Target, a bacterial DUF2442 domain-containing protein: MEIDVGDIRPVSVAFTADELVVTLADGRKIATPLGWYPRLRDASVAARAHFELMPMGIHWPELDEDLGIAGMLRGRPAA

Starting nanobody, numbered sequentially along the chain: QVQLAESGGGLVQAGGSLRLSCAASGRTFSTYAMGWFRQAPGKERDFVAGISASGSSTYYADSVKGRFTITRDNYKNTLYLQMDSLKPEDTAVYYCKGFLDPYGSPRLRTVWGQGTLVTVSS

Here is the predicted structure of the unmutated complex.
Amino acid sequence: MEIDVGDIRPVSVAFTADELVVTLADGRKIATPLGWYPRLRDASVAARAHFELMPMGIHWPELDEDLGIAGMLRGRPAA
Amino acid sequence: QVQLAESGGGLVQAGGSLRLSCAASGRTFSTYAMGWFRQAPGKERDFVAGISASGSSTYYADSVKGRFTITRDNYKNTLYLQMDSLKPEDTAVYYCKGFLDPYGSPRLRTVWGQGTLVTVSS
């Protein structure tokens, strides 16, 4: 994976009842089904709120979960 | 999988320089994007610098731009961080981290090093 951190760098993260919402530095928002991310879906509110923004993605230390922005733009879980 | 080991940390005076290395063992180092992170006492771990798998793109936190340089040698399977003009606020444990995106899945496969302590005294 090539890291291109310009326009796709995450700047904020939010959760709705069924979605993870990531805002990017260029102003785009990604809304992705929370059900695709079982560690986040099943986590406490506190664990979800404890994240690190990185140019390539987002790290949740309590969950040992890293999500990549490029992958969120491309992919969905295989069935 | 890749395993990572940092070295090069130590005690240095403000204004000085250090070069950190992150040796990767295992196969396929050249397929990992890499980053340096640091954690100061009582603080959260912060991004410092990142580099693409090929080495063609580099990225820096604002606090280190112009002072730190990230490079990689895919032949030697080693990531480097050259730290110049060091300041006391650069004191932290420095970690290298690798990132691999399998099958275009949003979930990255990642690996951390164990960390190397850098202390900058005034």

The site spans the target's N-terminal residues, the stretch from M54 to M56, and the strand and helix from E65 to R74. The nanobody meets it with CDR3, CDR2, CDR1 and framework side chains. All structures and effects here come from computation, not experiment. Each mutant is compared with the template, the best design so far.

Problem. Imagine the binder with S52T, Y59F and S105R. In CDR2, S52 hydrogen-bonds to target E2 and Y59 to the target's V5 backbone; CDR3's S105 grazes target G71. How would affinity compare?

Solution. Predicted affinity is much lower, and no reliable complex emerges. Losing tyrosine's hydroxyl or crowding position 105 could be responsible.

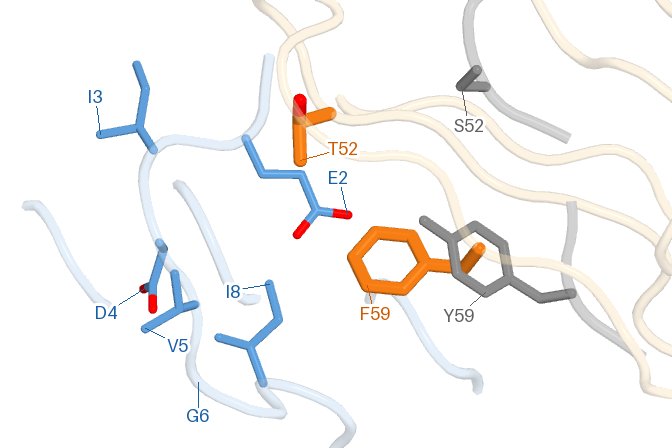
Y59F and S52T near target E2 and V5, with old side chains gray, new ones orange and target residues blue. The close-ups each come from a single predicted structure, whose polar contacts are dashed; some don't hold up in repeat predictions, and the text doesn't count them.

Problem. Y103, in CDR3, makes no lasting target contact. Is the Y103F mutant predicted to bind more strongly?

Solution. No, it appears comparable. Phenylalanine finds no steady partner either, so the hydroxyl seems dispensable. The template stays.

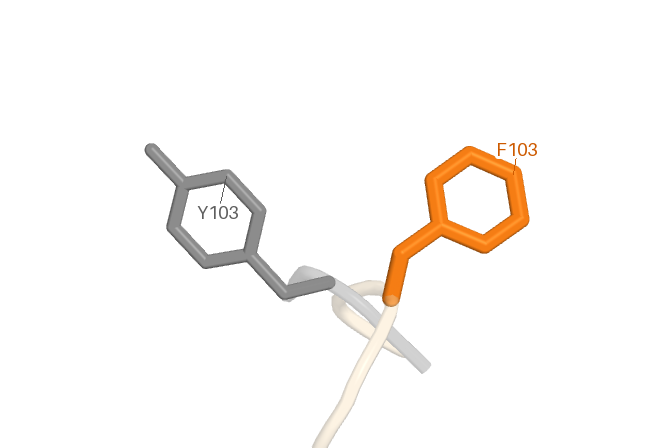
Y103F, with no target residue close enough to draw.

Problem. Y103 and G104 lack steady contacts, while P106 rests on target Y37, G71 and M72 and pairs backbones with G68. Claim: Y103F, G104D and P106S together improve binding. Agree or disagree?

Solution. Agree, predicted binding improves, making this the template. S106 keeps the G68 bond and adds hydrogen bonds to the target's R76 and P77 backbone. F103 packs on target R74 and bonds to R76 through its backbone. Replacing proline frees a backbone NH, which may help, though no mutant isolates that change.

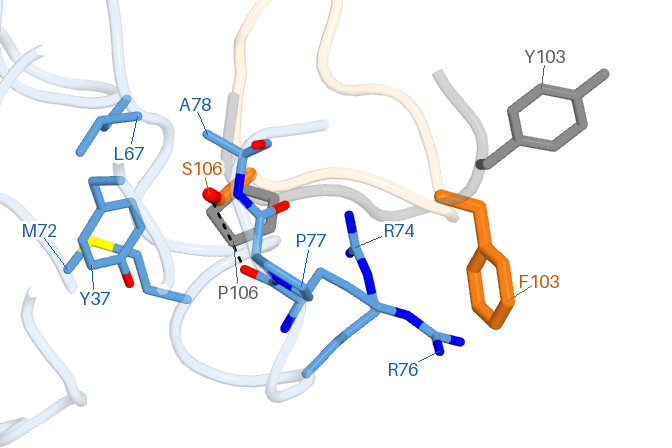
P106S and Y103F near target R74, R76 and P77.

Problem. Binder Y59 now bonds to the target's G6 backbone and packs on R9 and P55. How would Y59H change affinity?

Solution. Predicted affinity rises, and the template gains Y59H. Histidine hydrogen-bonds to the target's L53 backbone and packs on L53 and P55. The shorter polar ring apparently suits this strand edge.

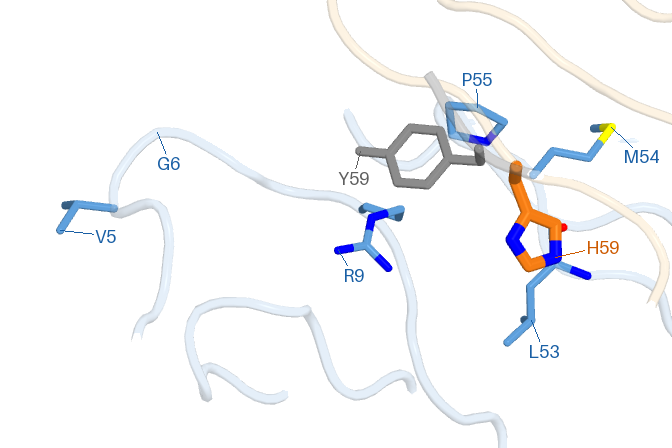
Y59H near target R9, L53 and P55.

Problem. Binder S105 hydrogen-bonds to the target's P77 backbone. Is S105G predicted to bind more strongly?

Solution. No, it appears far weaker, with no dependable pose. Glycine removes the hydroxyl and probably loosens the loop.

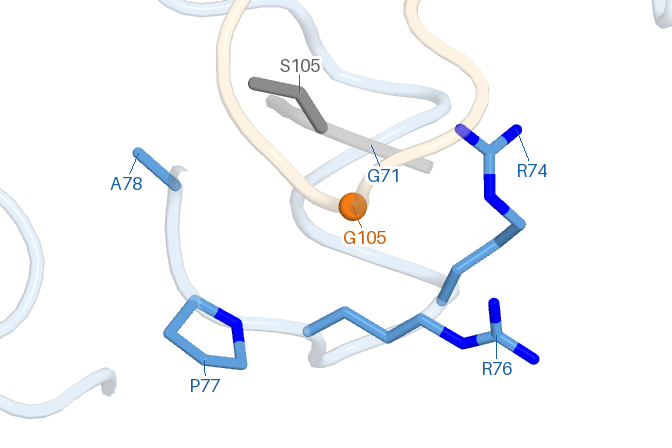
S105G near target R76, P77 and A78.

Problem. Binder G50 skims target P55, binder H59 holds target L53, and L108 lies along target D66 to G68. Claim: G50M, H59E and L108I make a better binder. Agree?

Solution. Disagree; predicted binding is much worse, and the pose shifts. M50 reaches target M56, but E59 loses the L53 bond and approaches target D4, where like charges may repel. I108 keeps its backbone bond but packs less extensively.

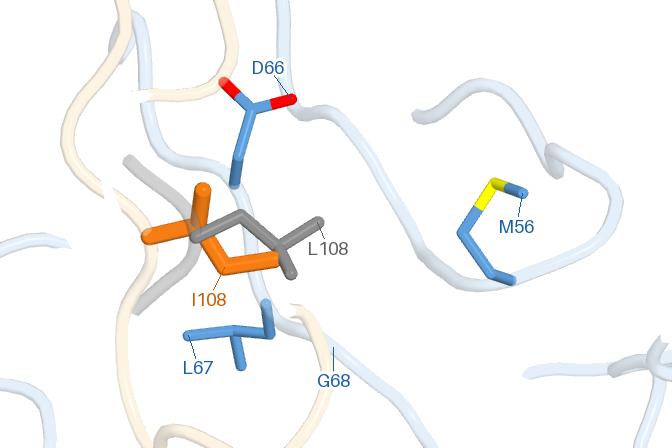
L108I near target D66, L67 and G68.

Problem. Imagine S57K, P102E and F103W. S57 brushes target R9 and P55, P102 brushes target R74, and F103 packs on R74 and bonds to R76. How would affinity compare?

Solution. It is predicted to be lower. K57 forms a salt bridge with target D4, and E102 and W103 bond to R74 through their backbones. However, the binder shifts and the R76 bond disappears, perhaps outweighing those gains.

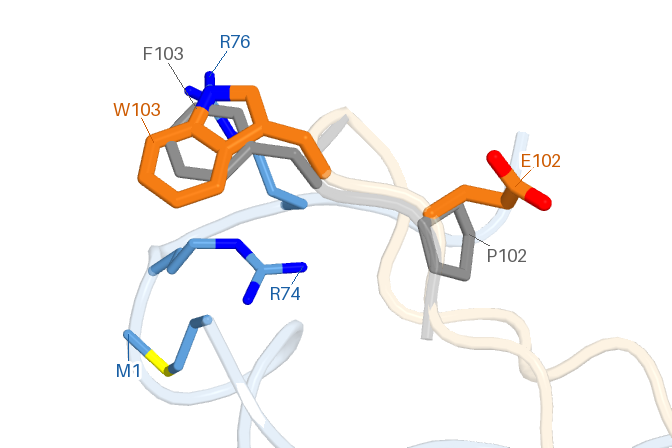
F103W and P102E near target R74 and R76.

Problem. I51 and T58 graze target P55, F99 packs on target M54 and D66, and S105 bonds to target P77. Are I51L, T58L, F99D and S105H together predicted to strengthen binding?

Solution. No, binding appears far weaker, and no convincing complex forms. One suspect is D99, which replaces a hydrophobic ring with negative charge where the target presents D66.

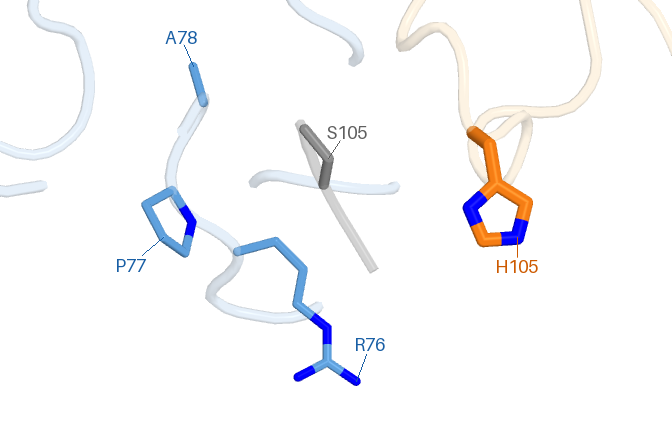
S105H, laid onto the template's pose, near target R76, P77 and A78.

Problem. G50 and D104 only brush the target, S106 bonds to target G68, R76 and P77, and T110 rests on target D66. Claim: G50E, D104G, S106K and T110E improve binding. Agree?

Solution. Disagree; the prediction is much worse, without a trustworthy pose. Lysine may not fit serine's niche, and E110 could repel D66.

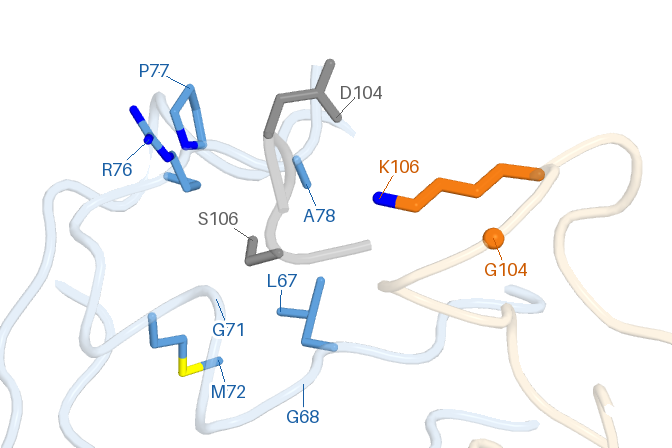
S106K and D104G, laid onto the template's pose, near target G68, R76 and P77.

Problem. Picture S52Y, F99M and S106R. S52 skims target P55, F99 covers target M54, and S106 grips the target's backbone. How would affinity compare?

Solution. Predicted affinity is far lower, and the binder finds no reliable placement. Two serines become bulky while an aromatic ring goes, so poor fit is plausible.

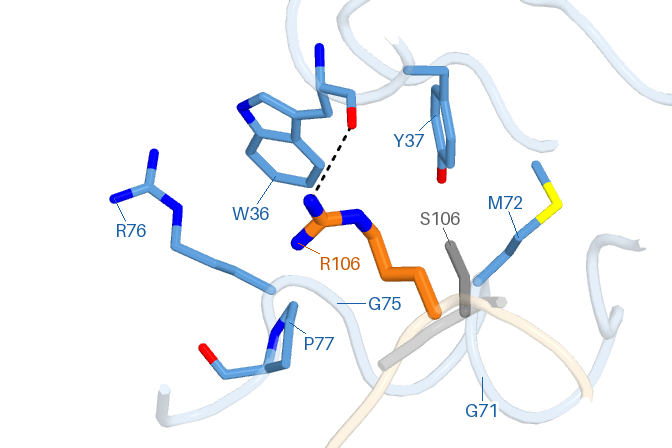
S106R near target W36, Y37 and R76.

Problem. G50 and S57 graze target P55, S106 bonds to target G68, R76 and P77, and R107 salt-bridges target E65. Are G50Y, S57T, S106R and R107K predicted to strengthen binding?

Solution. No, binding appears much weaker, in a shifted pose. Y50 meets target M56, R106 packs widely from target W36 to P77, and K107 retains the salt bridge. These contacts do not explain the loss.

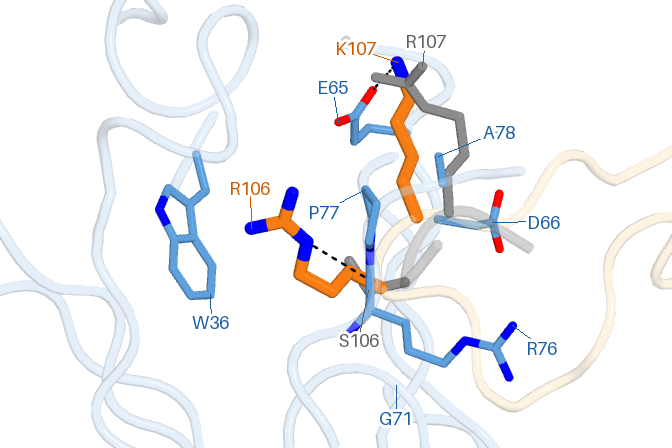
S106R and R107K near target W36, E65 and R76.

Problem. K97, at the base of CDR3, forms a salt bridge with target D66. Claim: K97M binds better. Agree?

Solution. Disagree; predicted binding is far worse, with no credible pose. Methionine is similarly long but uncharged, so the charge pairing probably anchors the complex.

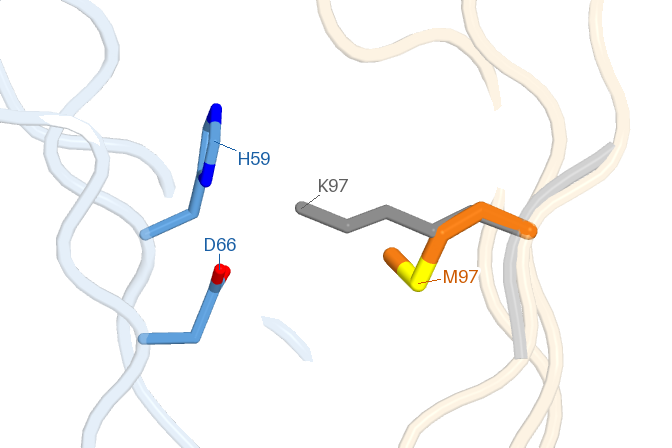
K97M, laid onto the template's pose, near target H59 and D66.

Problem. Imagine T58V, H59Y, D104E and L108I. T58 and D104 brush target P55 and R76 respectively, binder H59 bonds to target L53, and L108 follows target D66 to G68. How would affinity compare?

Solution. It is predicted to be much lower. Y59 trades L53 for target G6 and R9, and I108 keeps leucine's partners. Binder F47 and F99 lose some packing, but the contacts leave so large a drop unexplained.

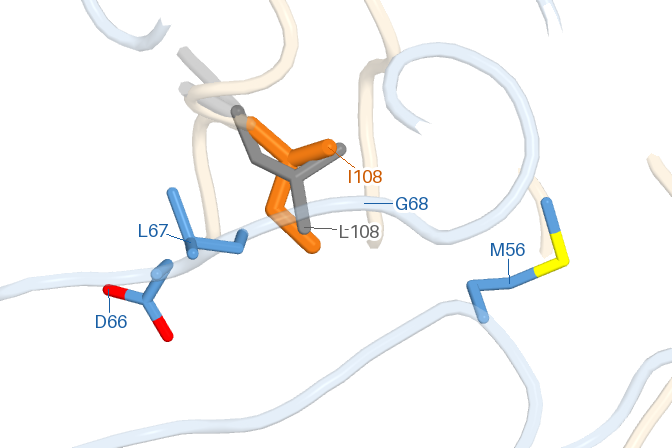
L108I beside target M56 and D66 to G68.

Problem. S57 and P102 touch the target only lightly, while S105 and S106 both bond to the target's P77 backbone. Are S57A, P102R, S105T and S106G predicted to strengthen binding?

Solution. No, it appears weaker, and the pose moves. A57 and R102 find no steady partners. T105 packs on target W36 and Y37, but G106 keeps only the G68 backbone bond, a possible source of the loss.

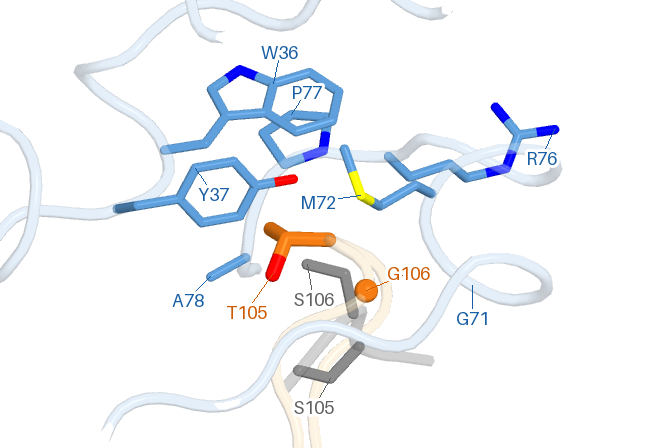
S106G and S105T near target Y37, R76 and P77.

Problem. G50 grazes target P55, binder H59 bonds to target L53, and A53 and R109 lack steady contacts. Claim: G50Y, A53Q, H59Y and R109I improve binding. Agree?

Solution. Agree, predicted binding is better, and this becomes the template. Y50 packs on target V5 and M56, Y59 on V5, R9 and P55, and Q53 reaches target M1 and E2; I109 has no steady contact. Each tyrosine has appeared in a weaker mutant, so context matters; together they may fill the space around V5.

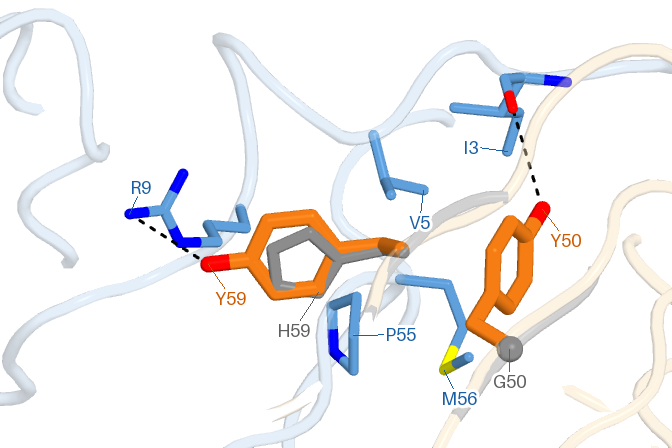
H59Y and G50Y near target V5, R9, P55 and M56, with the old binder laid onto the new pose.

Problem. Consider Q53H, F99E, S105Y and L108E. Q53 contacts target M1 and E2, F99 covers target M54 and M56, S105 skims the target's C-terminal residues, and L108 lines target D66 to G68. How would affinity compare?

Solution. Predicted affinity is far lower, with no dependable complex. Two hydrophobic contacts become acids near an already acidic strand, a likely penalty.

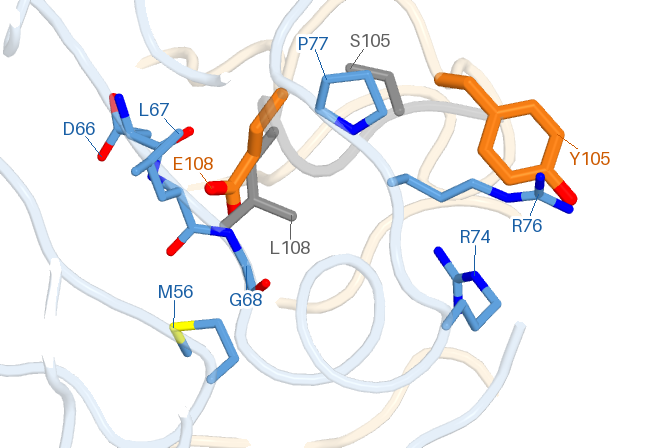
S105Y and L108E, laid onto the template's pose, near target D66, L67 and R76.

Problem. CDR1's A33 has no steady contact, and S57 brushes target I3 to V5. Are A33S and S57I predicted to strengthen binding?

Solution. Yes, binding appears stronger, and both are kept. I57 packs along target E2, I3 and D4, while S33 has no steady partner. The added hydrophobic surface is the likelier contributor, though it is not tested alone.

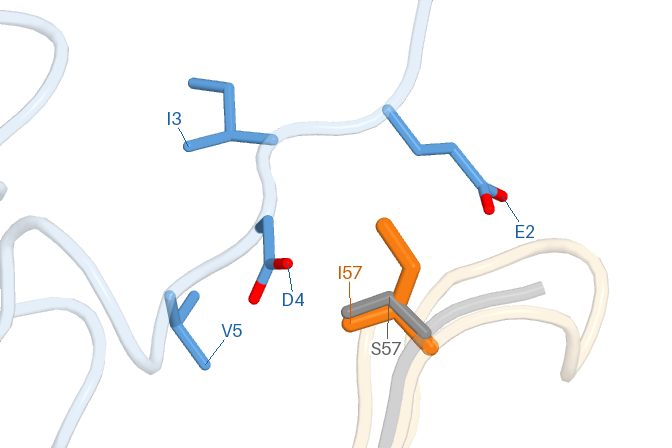
S57I near target E2, I3 and D4.

This mutant is the best overall, predicted to bind far better than the start. It carries A33S, G50Y, A53Q, S57I, Y103F, G104D, P106S and R109I, with tyrosine restored at 59.

Final sequence: QVQLAESGGGLVQAGGSLRLSCAASGRTFSTYSMGWFRQAPGKERDFVAYISQSGSITYYADSVKGRFTITRDNYKNTLYLQMDSLKPEDTAVYYCKGFLDPFDSSRLITVWGQGTLVTVSS

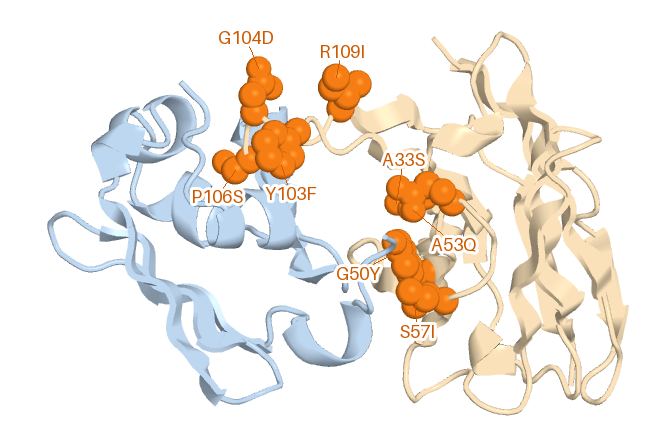
The final complex, target pale blue and binder pale orange, with side chains that differ from the start as orange spheres.

What does this target want? The predictions favor charge pairing, most clearly binder K97 with target D66, alongside D101 with target R74 and R107 with target E65. They favor hydrophobic cover from binder F37, F47, Y50 and F99 over target M54 to M56, and L108 along target D66 to G68. The target's N-terminal stretch suits I57 and Y59, with serines at 52, 54 and 56 bonding to its E2. Near target R74 to P77, the predictions favor F103 and small polar residues at 105 and 106.

They disfavor removing the charge at 97 or putting glycine at 105. Less certainly, since these mutations come in groups, they argue against long basic side chains at 106 and acids at 99, 108 or 110, near target D66.